# Substitutions in a minibinder against a Sphingobacterium DUF4252 protein

A lysine in a loop just beyond an exposed strand marks this site on the DUF4252 domain-containing protein from Sphingobacterium. A 68-residue minibinder was modelled against it. Every structure and binding outcome below was computed, and none was measured.

Target sequence: MKQLALTILAIFSCLLNYAQSPPERVAEKLEKKPIIFIDSIRVDIVEMQKYNADQIAAVTVYKDSVTLGIFGNTTDGVVYIETKDFSRKRFINYFKSKSIEFKQLLESLENDNSFQYILNGKVLAENYEGNLAAIDDKIFRSLTIIDKKELTSKYENTSKDFGILIASDVPENLYDGKNKF

Starting binder: MSKISLSELIREVVRENLPKDKKGIVIFSYDDDIYVVLRLSNGRVYAFRAPDGVTREFAGDDFEEVEE

Computed backbone of the complex, before any changes:
Amino acid sequence: MKQLALTILAIFSCLLNYAQSPPERVAEKLEKKPIIFIDSIRVDIVEMQKYNADQIAAVTVYKDSVTLGIFGNTTDGVVYIETKDFSRKRFINYFKSKSIEFKQLLESLENDNSFQYILNGKVLAENYEGNLAAIDDKIFRSLTIIDKKELTSKYENTSKDFGILIASDVPENLYDGKNKF
Amino acid sequence: MSKISLSELIREVVRENLPKDKKGIVIFSYDDDIYVVLRLSNGRVYAFRAPDGVTREFAGDDFEEVEE
């Protein structure tokens, strides 16, 4: 008992000496860590590093007190990340629920590789999966399918076989560009 | 008394966590802001800042290129 206590005290003293204060500026910069989700799964830094950044469709940052209160820590942010594959599955499922014609066309083709998505008149080429996945019942207005003849007559810069014309309102929490550095 | 600029901080985070052969994501808090930093397959680094109290989604054009 006494011999073990002396050994523990000596180890503790060495740990105190080894733990000399690092520069305060460095420690302060690294203290806060947000809670991170990718495709609805909570991840740490090691797991996050397995993702290719090219796969990312959307980042949603929550810093409001109600959201942070759910996670028991109001000083950290919550970051939800969706991959392009996850976002695509979500918007396809949503559009199938809104349009029998879209559902039937997609089932006959087995994928959407031949679809040109057009959102509020804008031809979407790349990095659009998050924008389409943000469409829900609050903002959805219509979905119209046009064939290749009409698609190429009305829109430039597309070689697809079907136009998927989506009308929606603007999402409430869309990034507004004010916080670029 | 000089302060580390935001650009210097981001370059330091990139150096430590996103070496040039790593296509990855780093997310960190600094001064009550959340930063998301990406190295894409083209080798370039992009970042954006989410200030306090803002919930946002991003498309690729919401990010600004970081000069290494």

That lysine, target Lys63, initially contacted binder Asp32, Ile34 and Asp52, while binder Phe48, Ala50 and Phe58 lay against the neighbouring strand. Each candidate was made from the working design, the best at that point, and compared with it. All substitutions were in the binder.

## 1. Asp52 to Thr

The Asp52 to Thr variant lost to the working design on predicted affinity. Asp52 had packed against target Lys63 and formed a salt bridge with it. Threonine cannot supply that charge, which may explain the loss, although the candidate had no reliable pose to inspect.

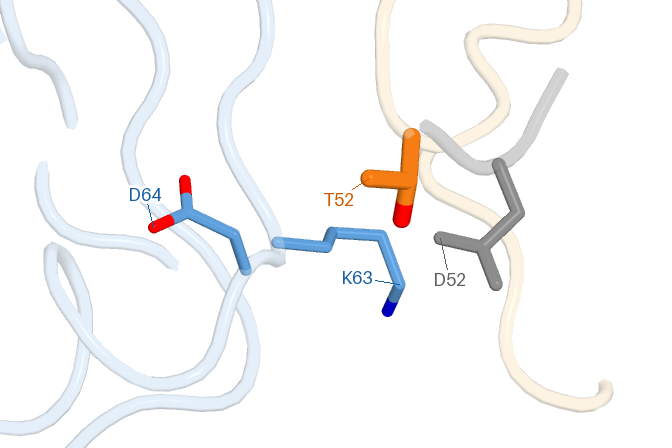
Asp52 to Thr near Lys63 and Asp64, with the old side chain gray, the new one orange and target residues blue. Here and below, any dashes link polar atoms that lie close in one sampled model; only those that persist from model to model count as bonds in the text.

## 2. Asp52 to Tyr

Asp52 to Tyr yielded a looser predicted binder, again without a dependable pose. Both a small and a large neutral residue had now fared worse, suggesting that charge mattered more than size beside target Lys63.

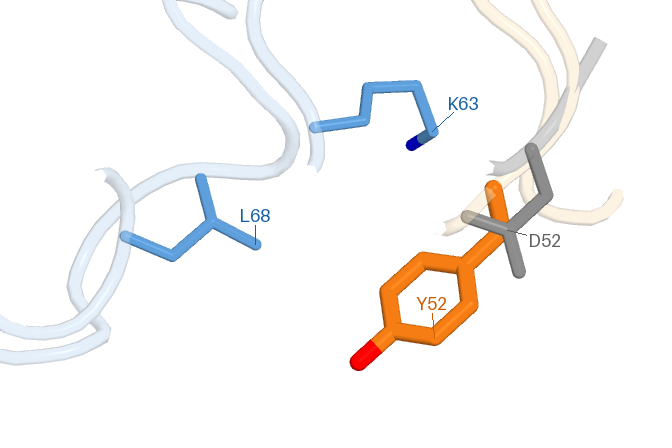
Asp52 to Tyr, with target Lys63 and Leu68.

## 3. Glu57 to Tyr

Predicted binding strength for Glu57 to Tyr seemed higher, and this became the working design. In the binder's fourth strand, Glu57 had only grazed target Val59, Leu174 and Tyr175. Tyr57 packed against Tyr175 and hydrogen-bonded to Val59, backbone to backbone. The ring probably suited this nonpolar surface better than a carboxylate. The pose also shifted, adding contacts from binder Asn17 to target Gln49 and binder Ala59 to target Asn127.

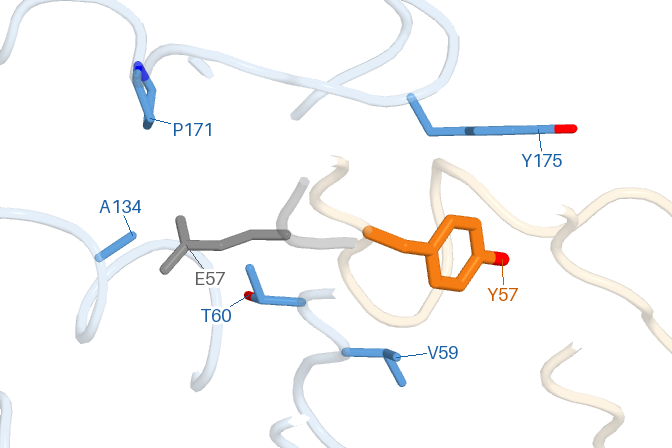
Glu57 to Tyr, with target Val59, Thr60 and Tyr175.

## 4. Asp31 to Ile and Gly53 to Ile

Asp31 to Ile and Gly53 to Ile together gave a far looser predicted binder with no trustworthy pose. Asp31 had only brushed target Lys29, whereas Gly53 had made backbone hydrogen bonds with target Lys63 and Asp64. A branched side chain could have distorted the glycine's loop, but neither substitution was tested alone.

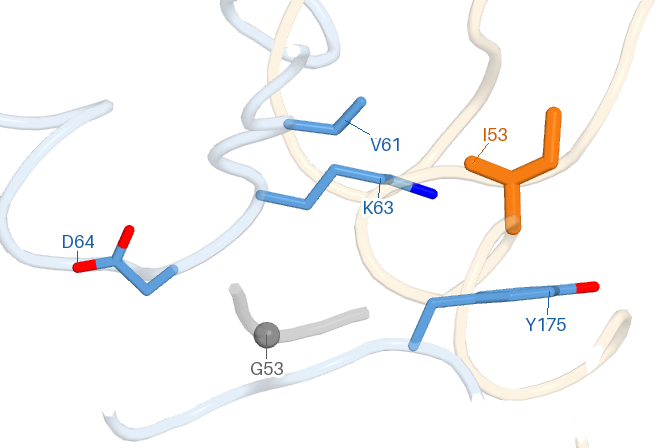
Gly53 to Ile near target Lys63 and Asp64, with the variant laid onto the earlier design's pose.

## 5. Glu16 to Ser

With Glu16 to Ser, the binder was expected to bind about as strongly as the working design, which was kept. Neither residue at this helix position held a steady target contact. Contacts from binder Asn17 to target Gln49 and binder Arg56 to target Leu174 lapsed without evident cost.

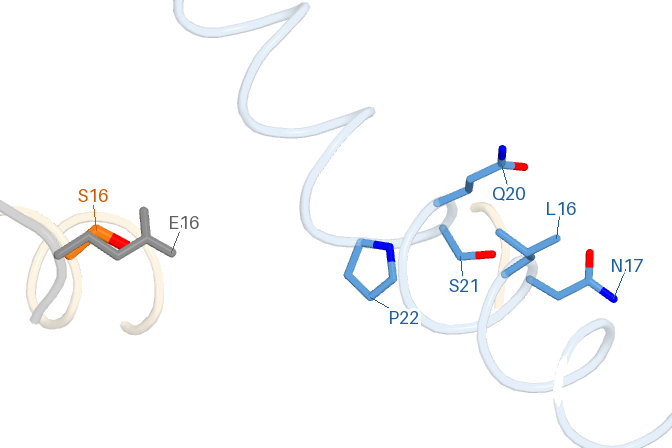
Glu16 to Ser, with target Gln20, Ser21 and Pro22.

## 6. Asp31 to Trp and Ala50 to Leu

Asp31 to Trp with Ala50 to Leu greatly diminished predicted affinity and left the pose uncertain. Ala50, in the third strand, had rested against target Val61, where leucine may not have fitted. However, both candidates that replaced Asp31 had fared badly, so that position could also have been responsible.

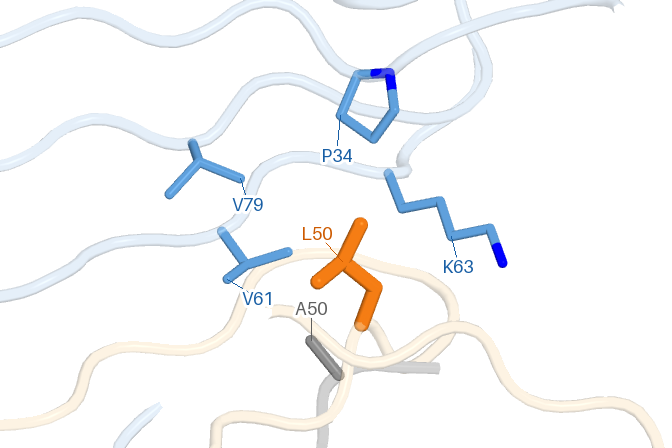
Ala50 to Leu, with target Pro34, Val61, Lys63 and Val79.

## 7. Leu18 to Met and Asp32 to His

The variant carrying Leu18 to Met and Asp32 to His roughly tied on predicted affinity and was not adopted. Met18 lost leucine's marginal contact with target Gln49. His32 kept the backbone hydrogen bond to target Lys63 and added packing and a hydrogen bond with target Asp76. Elsewhere, binder Asp62 paired with target Lys180, while binder Ile34 left target Val79. Gains and losses may have cancelled.

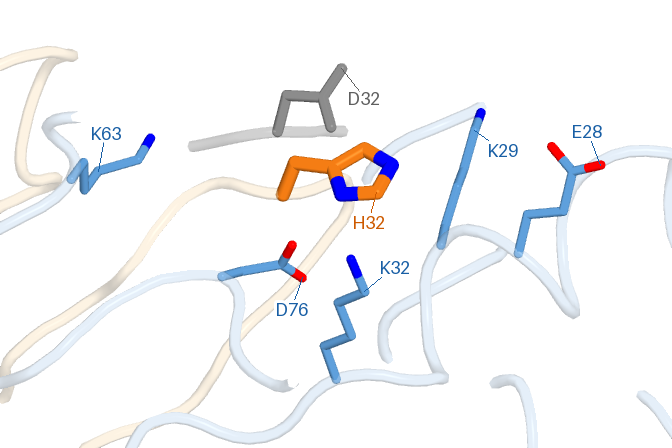
Asp32 to His, with target Lys32, Lys63 and Asp76.

## 8. Ser2 to Thr

Ser2 to Thr yielded a binder predicted to be about equivalent to the working design, and was set aside. Neither residue at this N-terminal position touched the target consistently, so the added methyl group probably had nothing to engage.

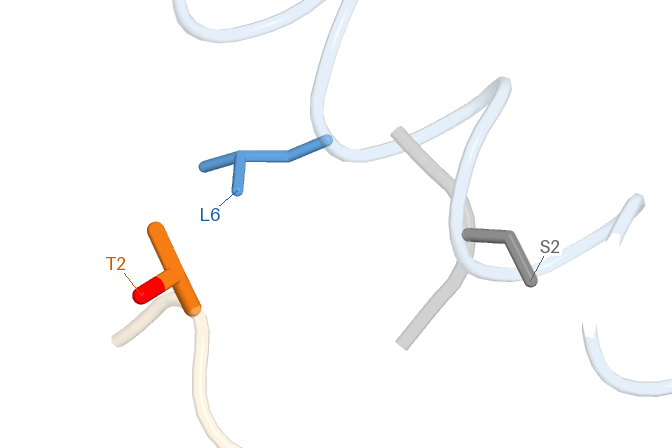
Ser2 to Thr near target Leu6, with the old binder laid onto the new pose.

## 9. Ser41 to Phe

Computed binding strength for Ser41 to Phe seemed lower. In its loop, Ser41 had hydrogen-bonded to target Asp54 through both backbone and side chain, whereas Phe41 found no lasting contact. The acidic partner apparently preferred a small hydrogen-bond donor to a nonpolar ring.

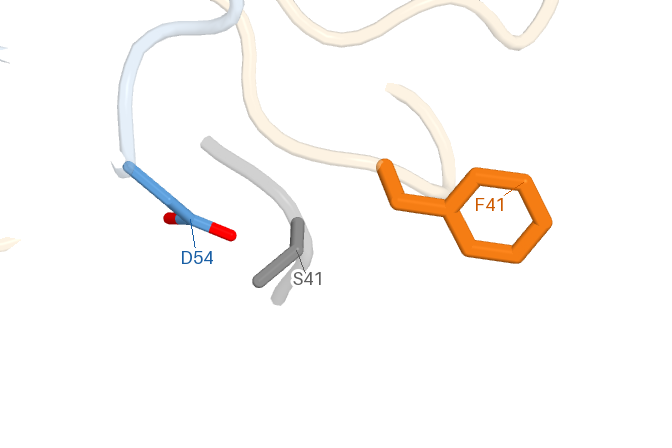
Ser41 to Phe, with target Asp54.

## 10. Asn17 to Leu

Asn17 to Leu gave a tighter predicted binder and was carried forward. Asn17, in the binder's helix, had made a backbone hydrogen bond to target Gln49. Leu17 instead packed against target Pro22, Pro23, Val26 and Gln49, a largely nonpolar patch that plausibly favored leucine. Binder Glu12 and Glu16 also gained salt bridges to target Lys29 and Arg25, respectively, although binder Ile25 withdrew from target Met48, Ala53 and Ile56.

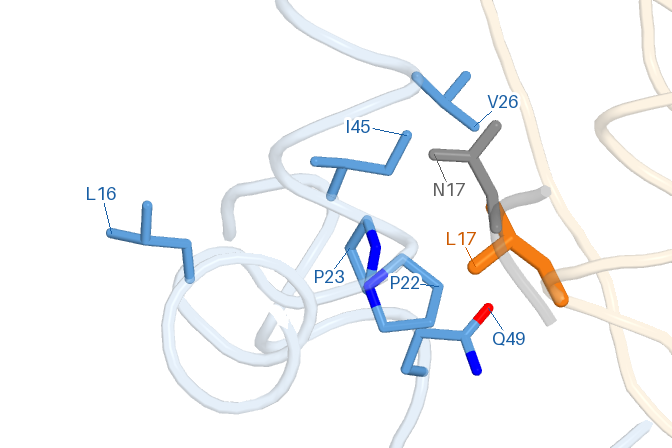
Asn17 to Leu, with target Pro22, Pro23, Val26 and Gln49.

## 11. Lys23 to Asn

With Lys23 to Asn, the binder was predicted to bind more weakly. The loop residue Lys23 had packed against target Asn52, bonded to the backbone of Ala53 and formed a salt bridge with Asp54. Asn23 offered only a hydrogen bond to Asn52. Binder Ile25 recovered its packing, but binder Glu12 lost target Lys29. The missing positive charge was a likely cause of the decline.

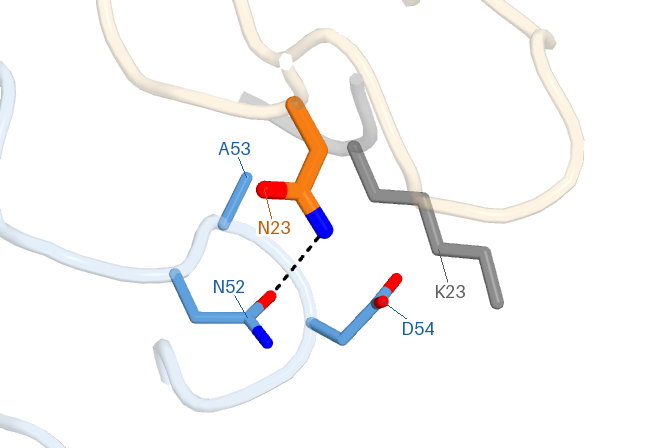
Lys23 to Asn, with target Asn52, Ala53 and Asp54.

## 12. Asp52 to Glu

Asp52 to Glu left predicted affinity about the same, and the working design stood. The longer acid preserved the salt bridge to target Lys63. Beside the threonine and tyrosine results, this suggested that the position preferred a negative charge but tolerated extra length.

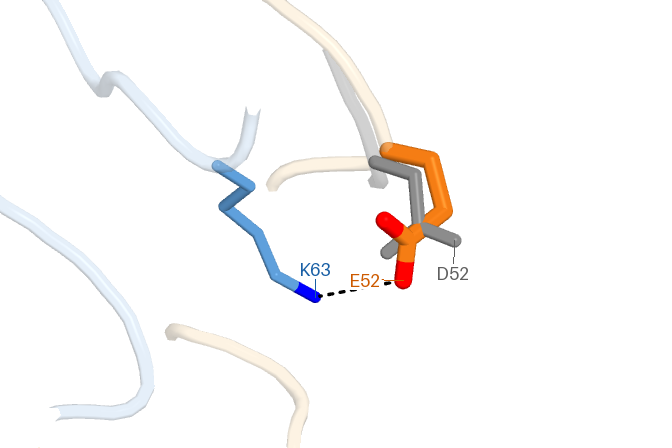
Asp52 to Glu, with target Lys63.

## 13. Ile34 to Glu

The Ile34 to Glu variant lost heavily on predicted affinity. From the second strand, Ile34 had packed against target Pro34, Val61, Lys63, Asp76, Gly77 and Val79. Glu34 retained only Lys63, now with a salt bridge. That ion pair apparently could not replace the nonpolar packing, and binder Glu16 also lost its bridge to target Arg25.

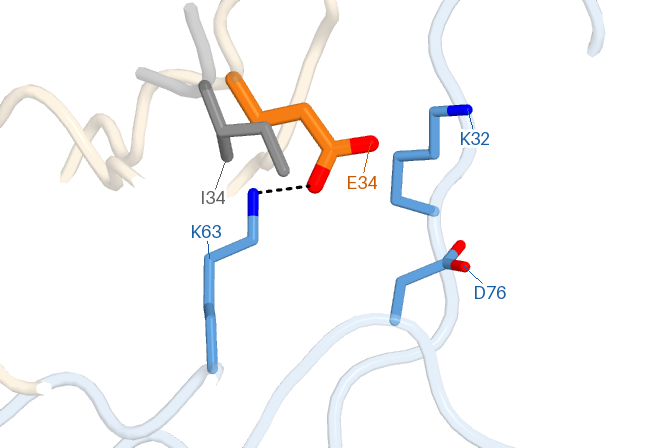
Ile34 to Glu near target Lys32, Lys63 and Asp76, with the old binder laid onto the new pose.

## 14. Val13 to Ile and Pro51 to Ser

Val13 to Ile with Pro51 to Ser yielded a tighter predicted binder, and both were retained. In the helix, the longer Ile13 packed against target Val26, which valine had scarcely reached. Ser51, like proline, only skimmed target Lys63. Binder Leu6, Ile10 and Tyr35 gained packing with target Phe181 as binder Phe58 lost it. Added nonpolar contact may explain the improvement, but neither substitution could be credited alone. Binder Asp33 and Asp52 lost their salt bridges to Lys63, so these were dispensable here.

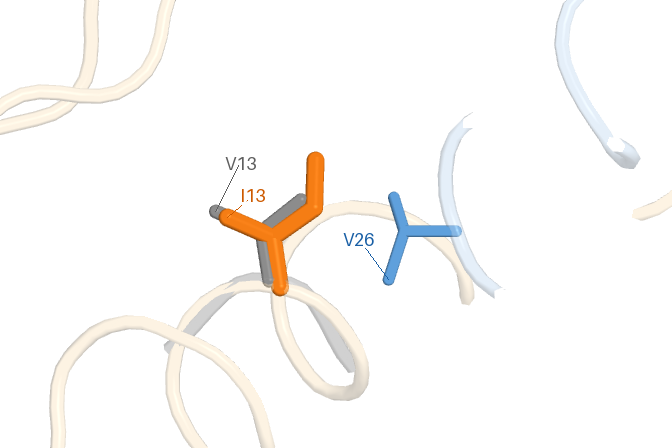
Val13 to Ile, with target Val26.

## 15. Gly60 to Ala

Predicted binding strength for Gly60 to Ala seemed far lower. Both residues made only glancing contact with target Asn127, so local contacts did not explain the drop. This loop may need a backbone conformation that favors glycine. Elsewhere, binder Leu6 and Ile10 left target Phe181, and binder Lys23 lost its bridge to target Asp54.

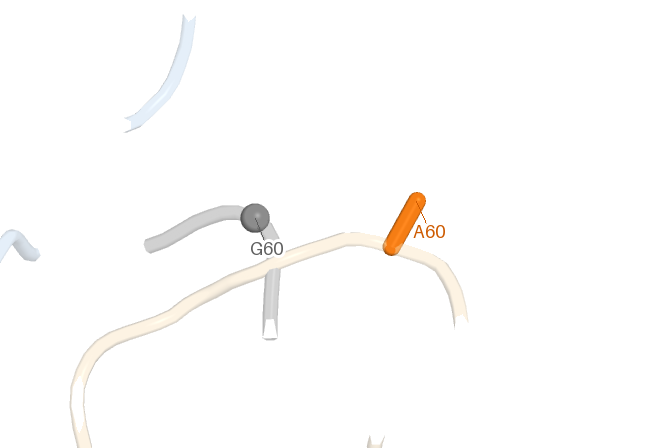
Gly60 to Ala, with the old binder laid onto the new pose and no target residue close enough to draw.

## 16. Lys23 to Asn

Lys23 to Asn, evaluated in the updated working design, gave a looser predicted binder. This time Asn23 hydrogen-bonded to target Asn52, Asp54 and the backbone of Ala53, but these bonds apparently did not replace the salt bridge to Asp54. Binder Ile25 again regained its packing, while binder Glu12 and Ile13 lost target Lys29 and Val26, respectively.

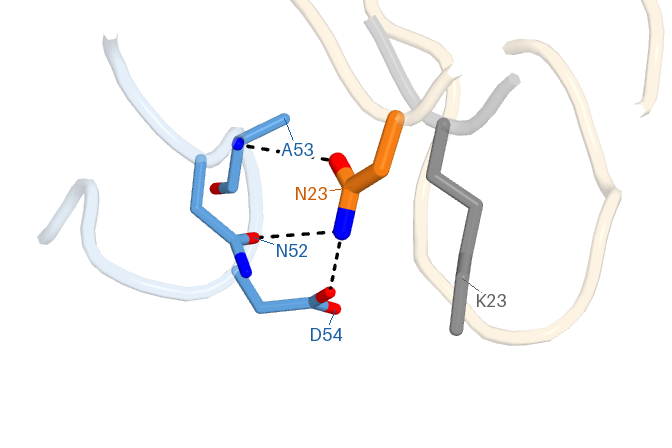
Lys23 to Asn in the updated design, with target Asn52, Ala53 and Asp54.

## Final design and what the target favors

Candidate 14 was the best overall, carrying Val13 to Ile, Asn17 to Leu, Pro51 to Ser and Glu57 to Tyr. It had a confidently modelled interface and was predicted to bind far better than the starting design.

Final binder: MSKISLSELIREIVRELLPKDKKGIVIFSYDDDIYVVLRLSNGRVYAFRASDGVTRYFAGDDFEEVEE

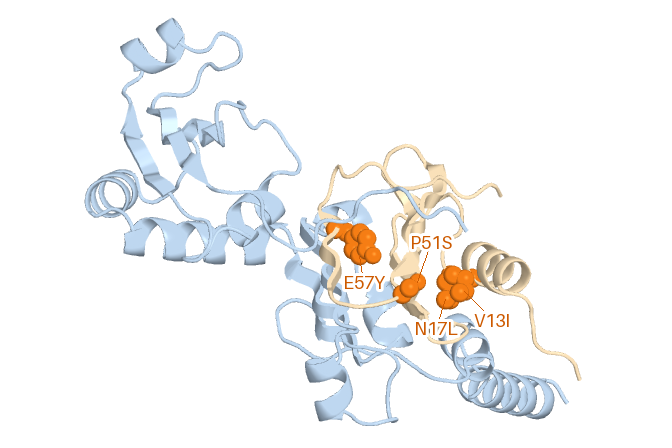
The final complex, with the target pale blue, the binder pale orange and the changed side chains as orange spheres.

The predictions favored a binder whose fourth strand paired with the target backbone around Val59 and Val61, with an aromatic residue at binder position 57 against target Tyr175. They favored aliphatic side chains at binder position 34, against target Pro34, Val61 and Val79, and at position 17, and possibly 13, beside target Val26. Target Phe181 offered further nonpolar packing.

Among polar contacts, the predictions favored lysine at binder position 23 and serine at 41 near target Asp54, although the serine's bonds were absent from the final model. An acid was preferred at position 52, though its salt bridge likewise did not persist. The models argued against a charge at position 34, a bulky ring at 41 and replacement of Gly60. Larger hydrophobic residues at binder positions 31, 50 and 53 were also disfavored, but were tested only in pairs.